# A minibinder against a putative restriction endonuclease from Thermaceae

The starting design is a helical minibinder of 68 residues, directed at a putative restriction endonuclease from Thermaceae, or possibly one domain of it. Every structure here is computed, and every effect comes from comparing predictions rather than measurements.

Target: MSARPLPPNLSPEEYLALEEKSPVRHEYVDGIVYEMPGESKEHDEVAGNIYTALRPVARSRGCWVAFEGVKLWIPQLHRYYYPDVMVLCDPAETQSHIFQRPCFIAEVTSPTTEATDRREKLQAYRSIESLSTYLIVDPEARCVDVFHRASAGWQTLRLETGSVDVPCLGFSLPLEAIFEGL

Starting binder: QSYADYYYSSGGRRRRPISREEFYYIVLEYLKENGDVDPAELRAALNSKESVREYLRELVREYRRRRQ

A binder loop, R15 to I18, runs along the target strand bearing V33, Y34 and E35. The binder's second helix lays F23 and V27 against a largely nonpolar patch around target L18, and its fourth helix lies along the target helix from E13 to K21. Each trial makes one or two swaps in the running best, initially this design.

Trial 1. The swaps are Y to R at position 7 and R to L at position 15. Binder Y7 has no lasting contact, while R15 forms salt bridges with target E27 and E120 and rests against Y34 and T116. With both swaps, the binder is predicted to bind less tightly. No reliable placement emerges. Leucine cannot pair with the glutamates, a plausible cause, though the swaps are not separated.

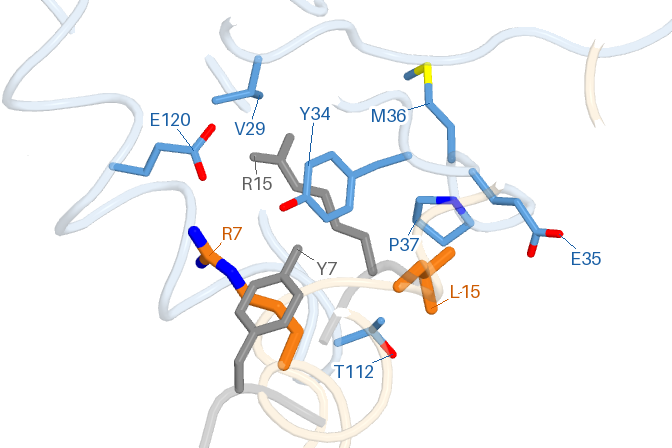
R to L at position 15, made with Y to R at position 7, near target Y34, E35 and E120, with old side chains gray, new ones orange and target residues blue. Only one of the repeated predictions is pictured each time, with dashes for its possible hydrogen bonds; only those that persist from model to model count as bonds in the text.

Trial 2. The swap is R to G at position 13, where the loop arginine only grazes target P111 and T112. The predicted affinity trails that of the running best, and the binder's placement becomes uncertain. Such faint contacts hardly explain this; glycine may make an already glycine-rich loop too flexible.

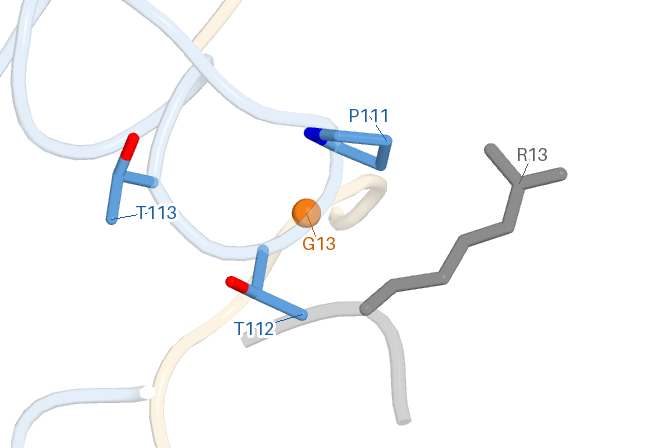
R to G at position 13, beside target P111, T112 and T113.

Trial 3. The swap is R to F at position 16. The arginine engages target E35 through a backbone hydrogen bond, packing and a salt bridge. With phenylalanine, the binder's modelled hold on the target loosens, and no dependable pose is found. The backbone could still form its bond, so the missing charge is the likelier cause.

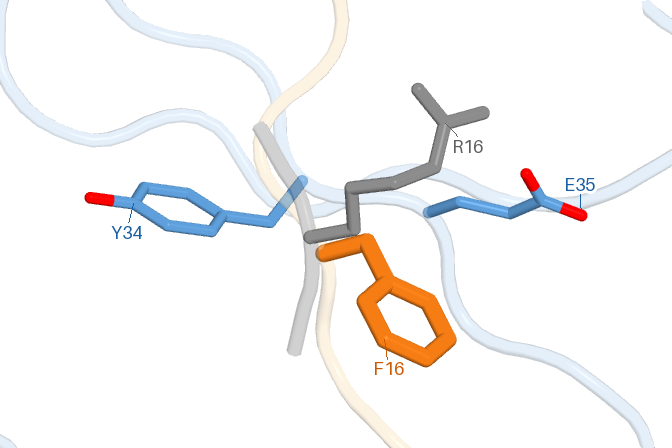
R to F at position 16, beside target Y34 and E35.

Trial 4. The swaps are A to P at position 4 and F to H at position 23. Binder A4 makes no steady contact, whereas F23 nestles among target L10, Y15, L18, E19, H26 and V33. The pair is expected to make binding far worse, and the complex has no convincing arrangement. Histidine is probably too polar for this patch, but proline could also disrupt the first helix.

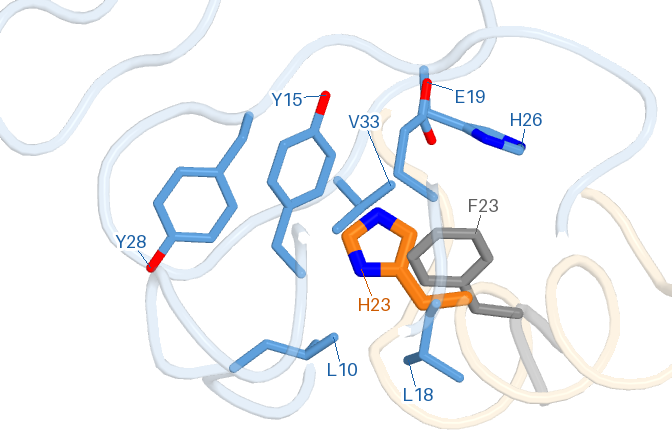
F to H at position 23, laid onto the earlier pose among target L10, Y15, L18, H26 and V33.

Trial 5. The swap is R to K at position 15, replacing the arginine that bridges target E27 and E120. With lysine, the binder is predicted to bind less tightly and cannot be placed with confidence. Charge alone seems insufficient. Arginine's longer reach and broad guanidinium group may be needed to span the glutamates, which would also fit the result with leucine.

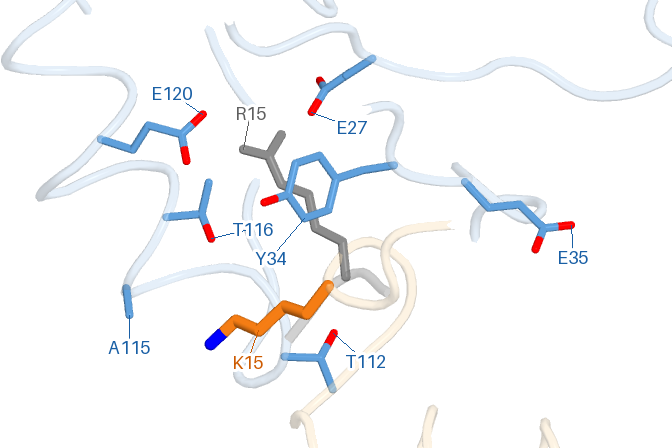
R to K at position 15, near target E27, Y34, T116 and E120.

Trial 6. The swaps are K to P at position 49 and R to Y at position 66. Binder K49 has no steady target contact; R66 pairs with target E20 but also lies near the like charge of K21. The computed affinity exceeds that of the running best, and both swaps are carried forward. Binder P49 stays out of contact, Y66 brushes target E20, and binder E62 gains a salt bridge to target K21. Relieving repulsion may outweigh the lost ion pair, though the proline could contribute through the binder's fold.

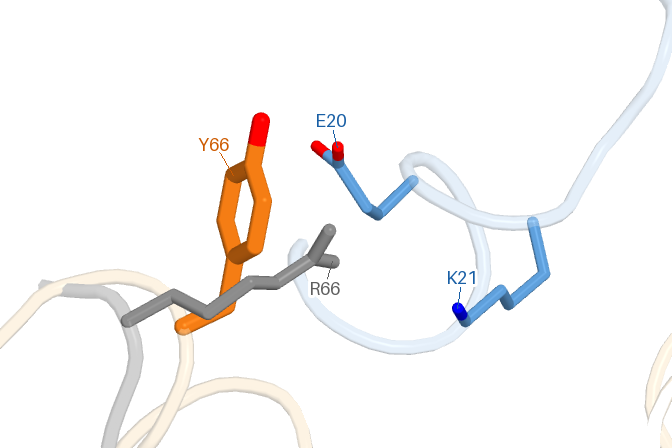
R to Y at position 66, beside target E20 and K21.

Trial 7. The swaps are P to K at position 17 and I to T at position 26. In the running best, binder P17 lies against target I32 and Y34, and I26 against target L18 and S22. With these swaps, the predicted hold loosens. Binder K17 keeps the proline's partners, but the pose shifts and T26 meets target P23 instead. Despite some new contacts, binder R15 and R16 lose their packing on target T116 and E35, respectively. A less rigid loop or a more polar helix face could be responsible.

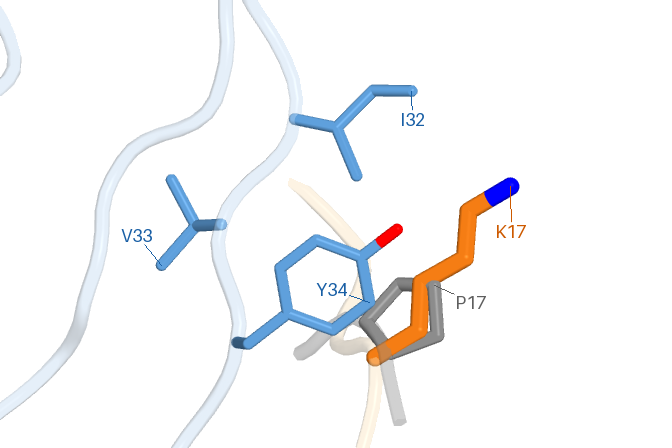
P to K at position 17, beside target I32, V33 and Y34.

Trial 8. The swap is R to N at position 16, again replacing the partner of target E35. It is predicted to make the binder bind far worse, with no trustworthy pose. Aromatic and small polar replacements both fall short, suggesting that E35 favors a long, positively charged neighbor.

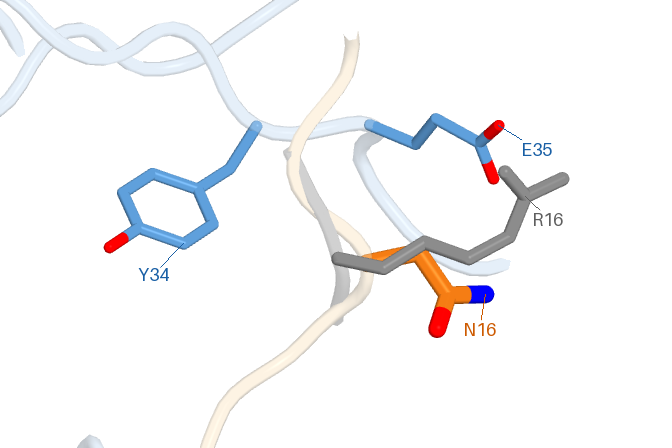
R to N at position 16, beside target Y34 and E35.

Trial 9. The swaps are F to W at position 23 and Y to V at position 63. Binder F23 now touches target P7 and L18, while Y63 lies across target E13, L16, A17 and E20. With both, the binder is expected to bind much less tightly, and its placement is unresolved. Tryptophan may be too bulky, and valine too short to cover the target helix; either could account for the loss.

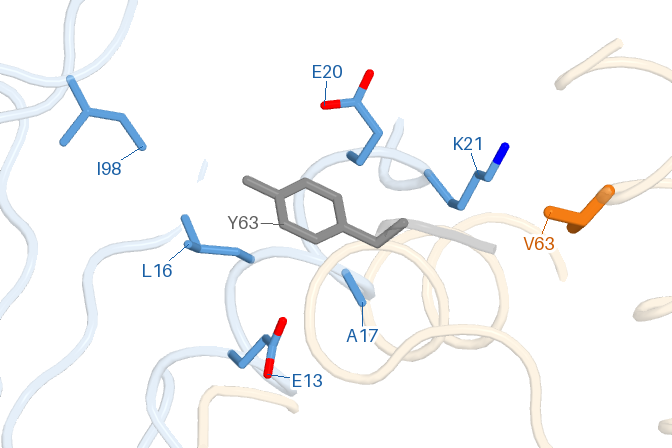
Y to V at position 63, laid onto the earlier pose near target E13, L16, A17 and E20.

Trial 10. The swap is F to Y at position 23, adding a hydroxyl to the ring that contacts target P7 and L18. The predicted affinity falls far below that of the running best, and no credible pose remains. This lone swap suggests little tolerance for extra bulk or polarity here, consistent with the histidine and tryptophan variants.

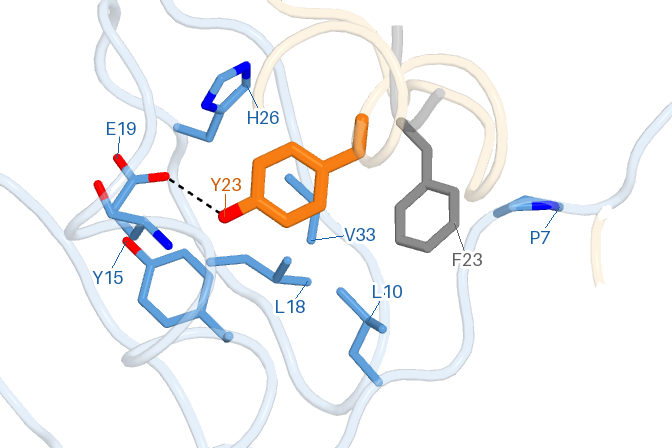
F to Y at position 23, among target P7, L10, Y15, L18 and V33.

Trial 11. The swaps are I to L at position 26 and V to P at position 60. Binder I26 touches target L18 and S22, and V60 sits against target E13 and E14. With the pair, the modelled hold loosens sharply, leaving no reliable pose. Proline within the fourth helix is the stronger suspect because it breaks helical hydrogen bonding, although leucine's different branching may matter too.

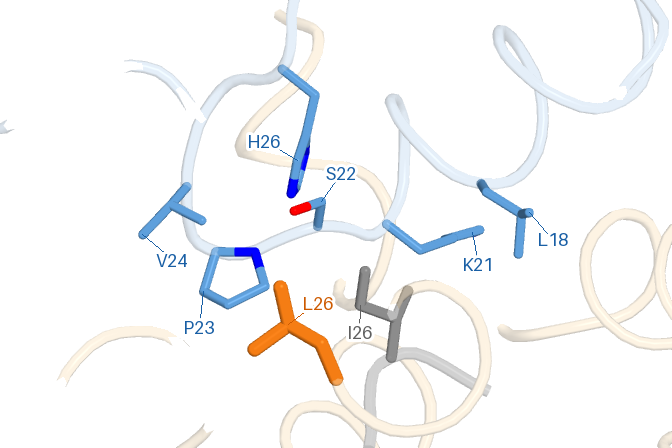
I to L at position 26, near target L18, S22, P23 and H26.

Trial 12. The swap is R to M at position 20. The arginine, initially paired with target E14, now only leans on target P5. Methionine is predicted to make the binder bind better and joins the running best. It spreads over target P5, L6 and P7 as the pose shifts. Binder F23 trades target L18 for P8, binder I26 and E29 reach target H26 and P23, respectively, and the bridge from binder E62 to target K21 disappears. An uncharged, nonpolar side chain probably suits this proline-rich stretch better.

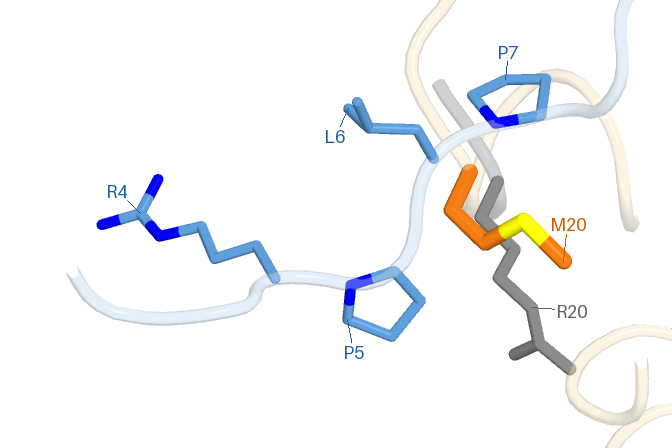
R to M at position 20, beside target R4, P5, L6 and P7.

Trial 13. The swaps are G to F at position 11 and V to H at position 60. Binder G11 has no persistent contact, and V60 packs against target E13 and E14. With these swaps, the binder is predicted to bind far less tightly and has no well-defined position. Histidine may crowd the meeting helices, or the loop may need glycine's backbone freedom; the pairing leaves this open.

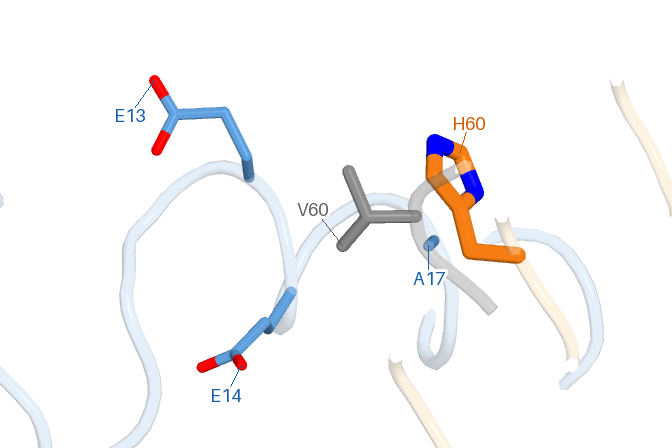
V to H at position 60, near target E13, E14 and A17.

Trial 14. The swaps are M to V at position 20 and Y to L at position 24. Binder M20 covers target P5, L6 and P7, while Y24 no longer makes steady contact. The computed affinity surpasses that of the running best, and both swaps are kept. In a shifted pose, binder V20 packs against target P8 and L10, and L24 skims L18. Binder F23 leaves target P7 and P8 for L10, L18 and E19. Smaller nonpolar neighbors may let the ring seat more fully, though neither swap can be credited alone.

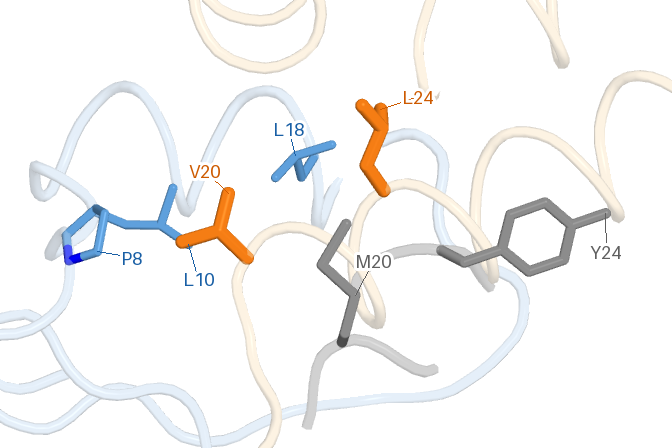
M to V at position 20 and Y to L at position 24, with the old binder laid onto the new pose near target P8, L10 and L18.

Trial 15. The swap is R to H at position 14, where the arginine just brushes target T112. With histidine, the predicted hold is essentially unchanged, and the running best stands. The new side chain makes no steady contact. Unlike the arginines at 15 and 16, this one has no salt bridge to lose, which likely explains the tolerance.

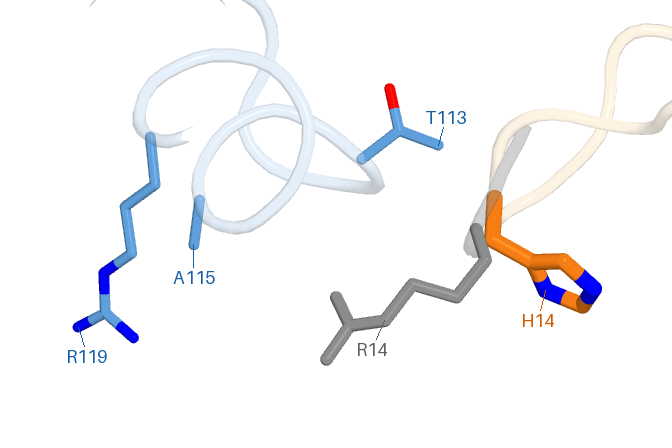
R to H at position 14, near target T113, A115 and R119.

Trial 16. The swaps are G to N at position 12 and I to V at position 18. Binder G12 grazes target T112; I18 hydrogen-bonds to the backbone of target V33 and packs against V33 and E35. The pair is predicted to make little difference to binding and is not kept. Binder N12 makes no lasting contact, while V18 loses the packing on V33 but retains the rest. The backbone bond may matter more than the extra carbon.

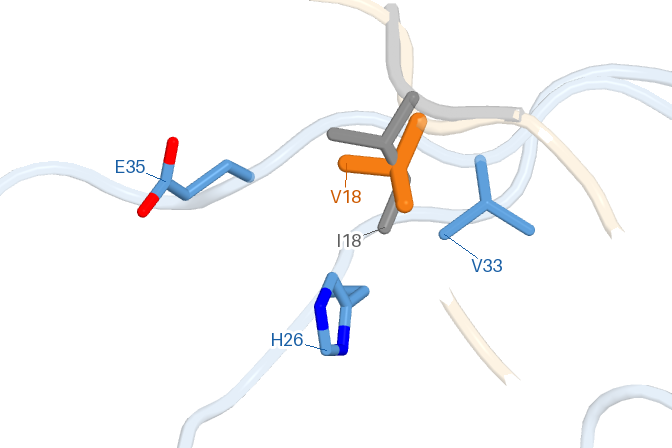
I to V at position 18, beside target H26, V33 and E35.

Trial 17. The swaps are Y to R at position 6 and, again, I to V at position 18. Binder Y6 lightly touches target E114, and I18 lies along target V33 and E35. With both, the binder is expected to bind about as tightly, so the running best remains. Binder R6 finds no steady partner, V18 preserves the isoleucine's contacts, and V20 adds one with target N9. Either branched residue seems able to maintain the strand pairing.

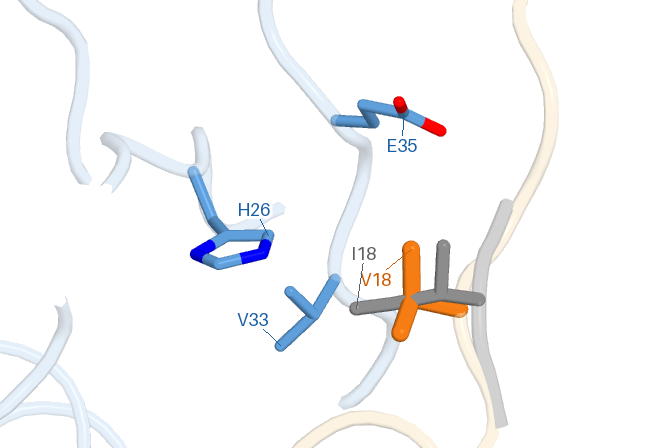
I to V at position 18 in this variant, near target H26, V33 and E35.

Trial 18. The swaps are S to H at position 10 and Y to W at position 30. Binder S10 has no steady contact, and Y30 rests on target P23. The predicted affinity lags far behind that of the running best. Binder H10 remains out of contact, while W30 hydrogen-bonds to the backbone of target A17 and packs against A17, L18 and K21. The pose shifts, separating binder F23 from target L18 and E19, and binder V20 from target L10. The larger ring probably gains its contacts at the expense of more valuable ones, though a role for histidine is not excluded.

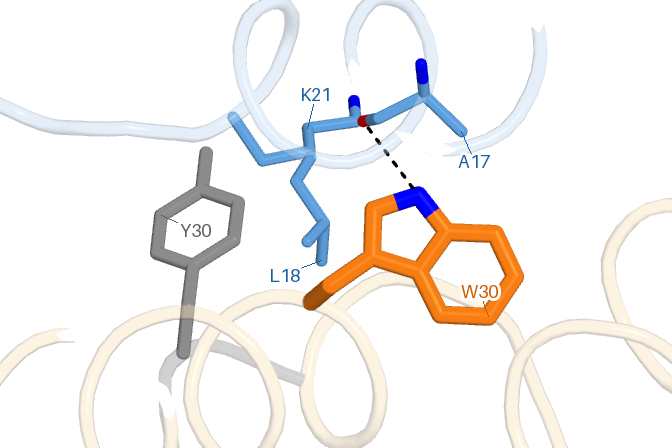
Y to W at position 30, with the old binder laid onto the new pose near target A17, L18 and K21.

The overall best is the design from trial 14, which has a confidently modelled interface and is predicted to bind far better than the start. It carries R to V at position 20, Y to L at position 24, K to P at position 49 and R to Y at position 66.

Final binder: QSYADYYYSSGGRRRRPISVEEFLYIVLEYLKENGDVDPAELRAALNSPESVREYLRELVREYRRYRQ

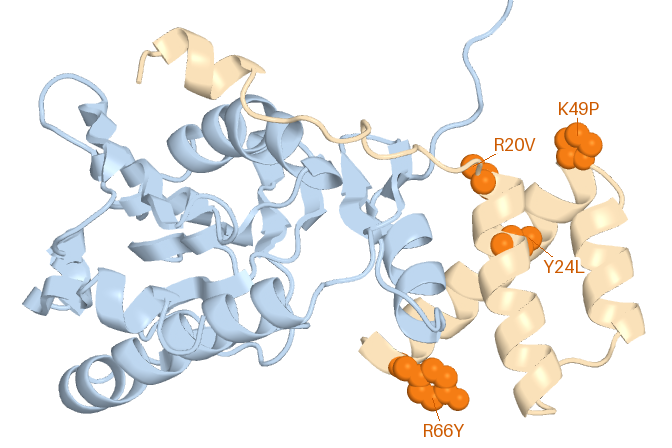
The whole final complex, with the target pale blue, the binder pale orange and the side chains that differ from the start as orange spheres.

The predictions favor a binder that combines a positively charged loop with a snug nonpolar helix face. In the loop, they favor arginine at position 15 for target E27 and E120, arginine at 16 for target E35, and isoleucine or valine at 18, paired with the backbone of target V33. Glycine at 13 is disfavored, whereas position 14 accepts histidine.

On the second helix, they favor phenylalanine at 23, seated among target L10, Y15, L18 and V33, and a nonpolar residue at 20. The best design also keeps binder I26 and Y30 against target P23, V60 and Y63 along the target helix, and E62 paired with target K21, with a neutral residue at 66. Evidence for these positions is less direct, since they were changed only in pairs or not at all. The changes to avoid are those that remove or shorten the salt-bridging loop arginines, enlarge or polarize the ring at 23, put proline in the middle of a contacting helix, or add bulk that displaces the central packing.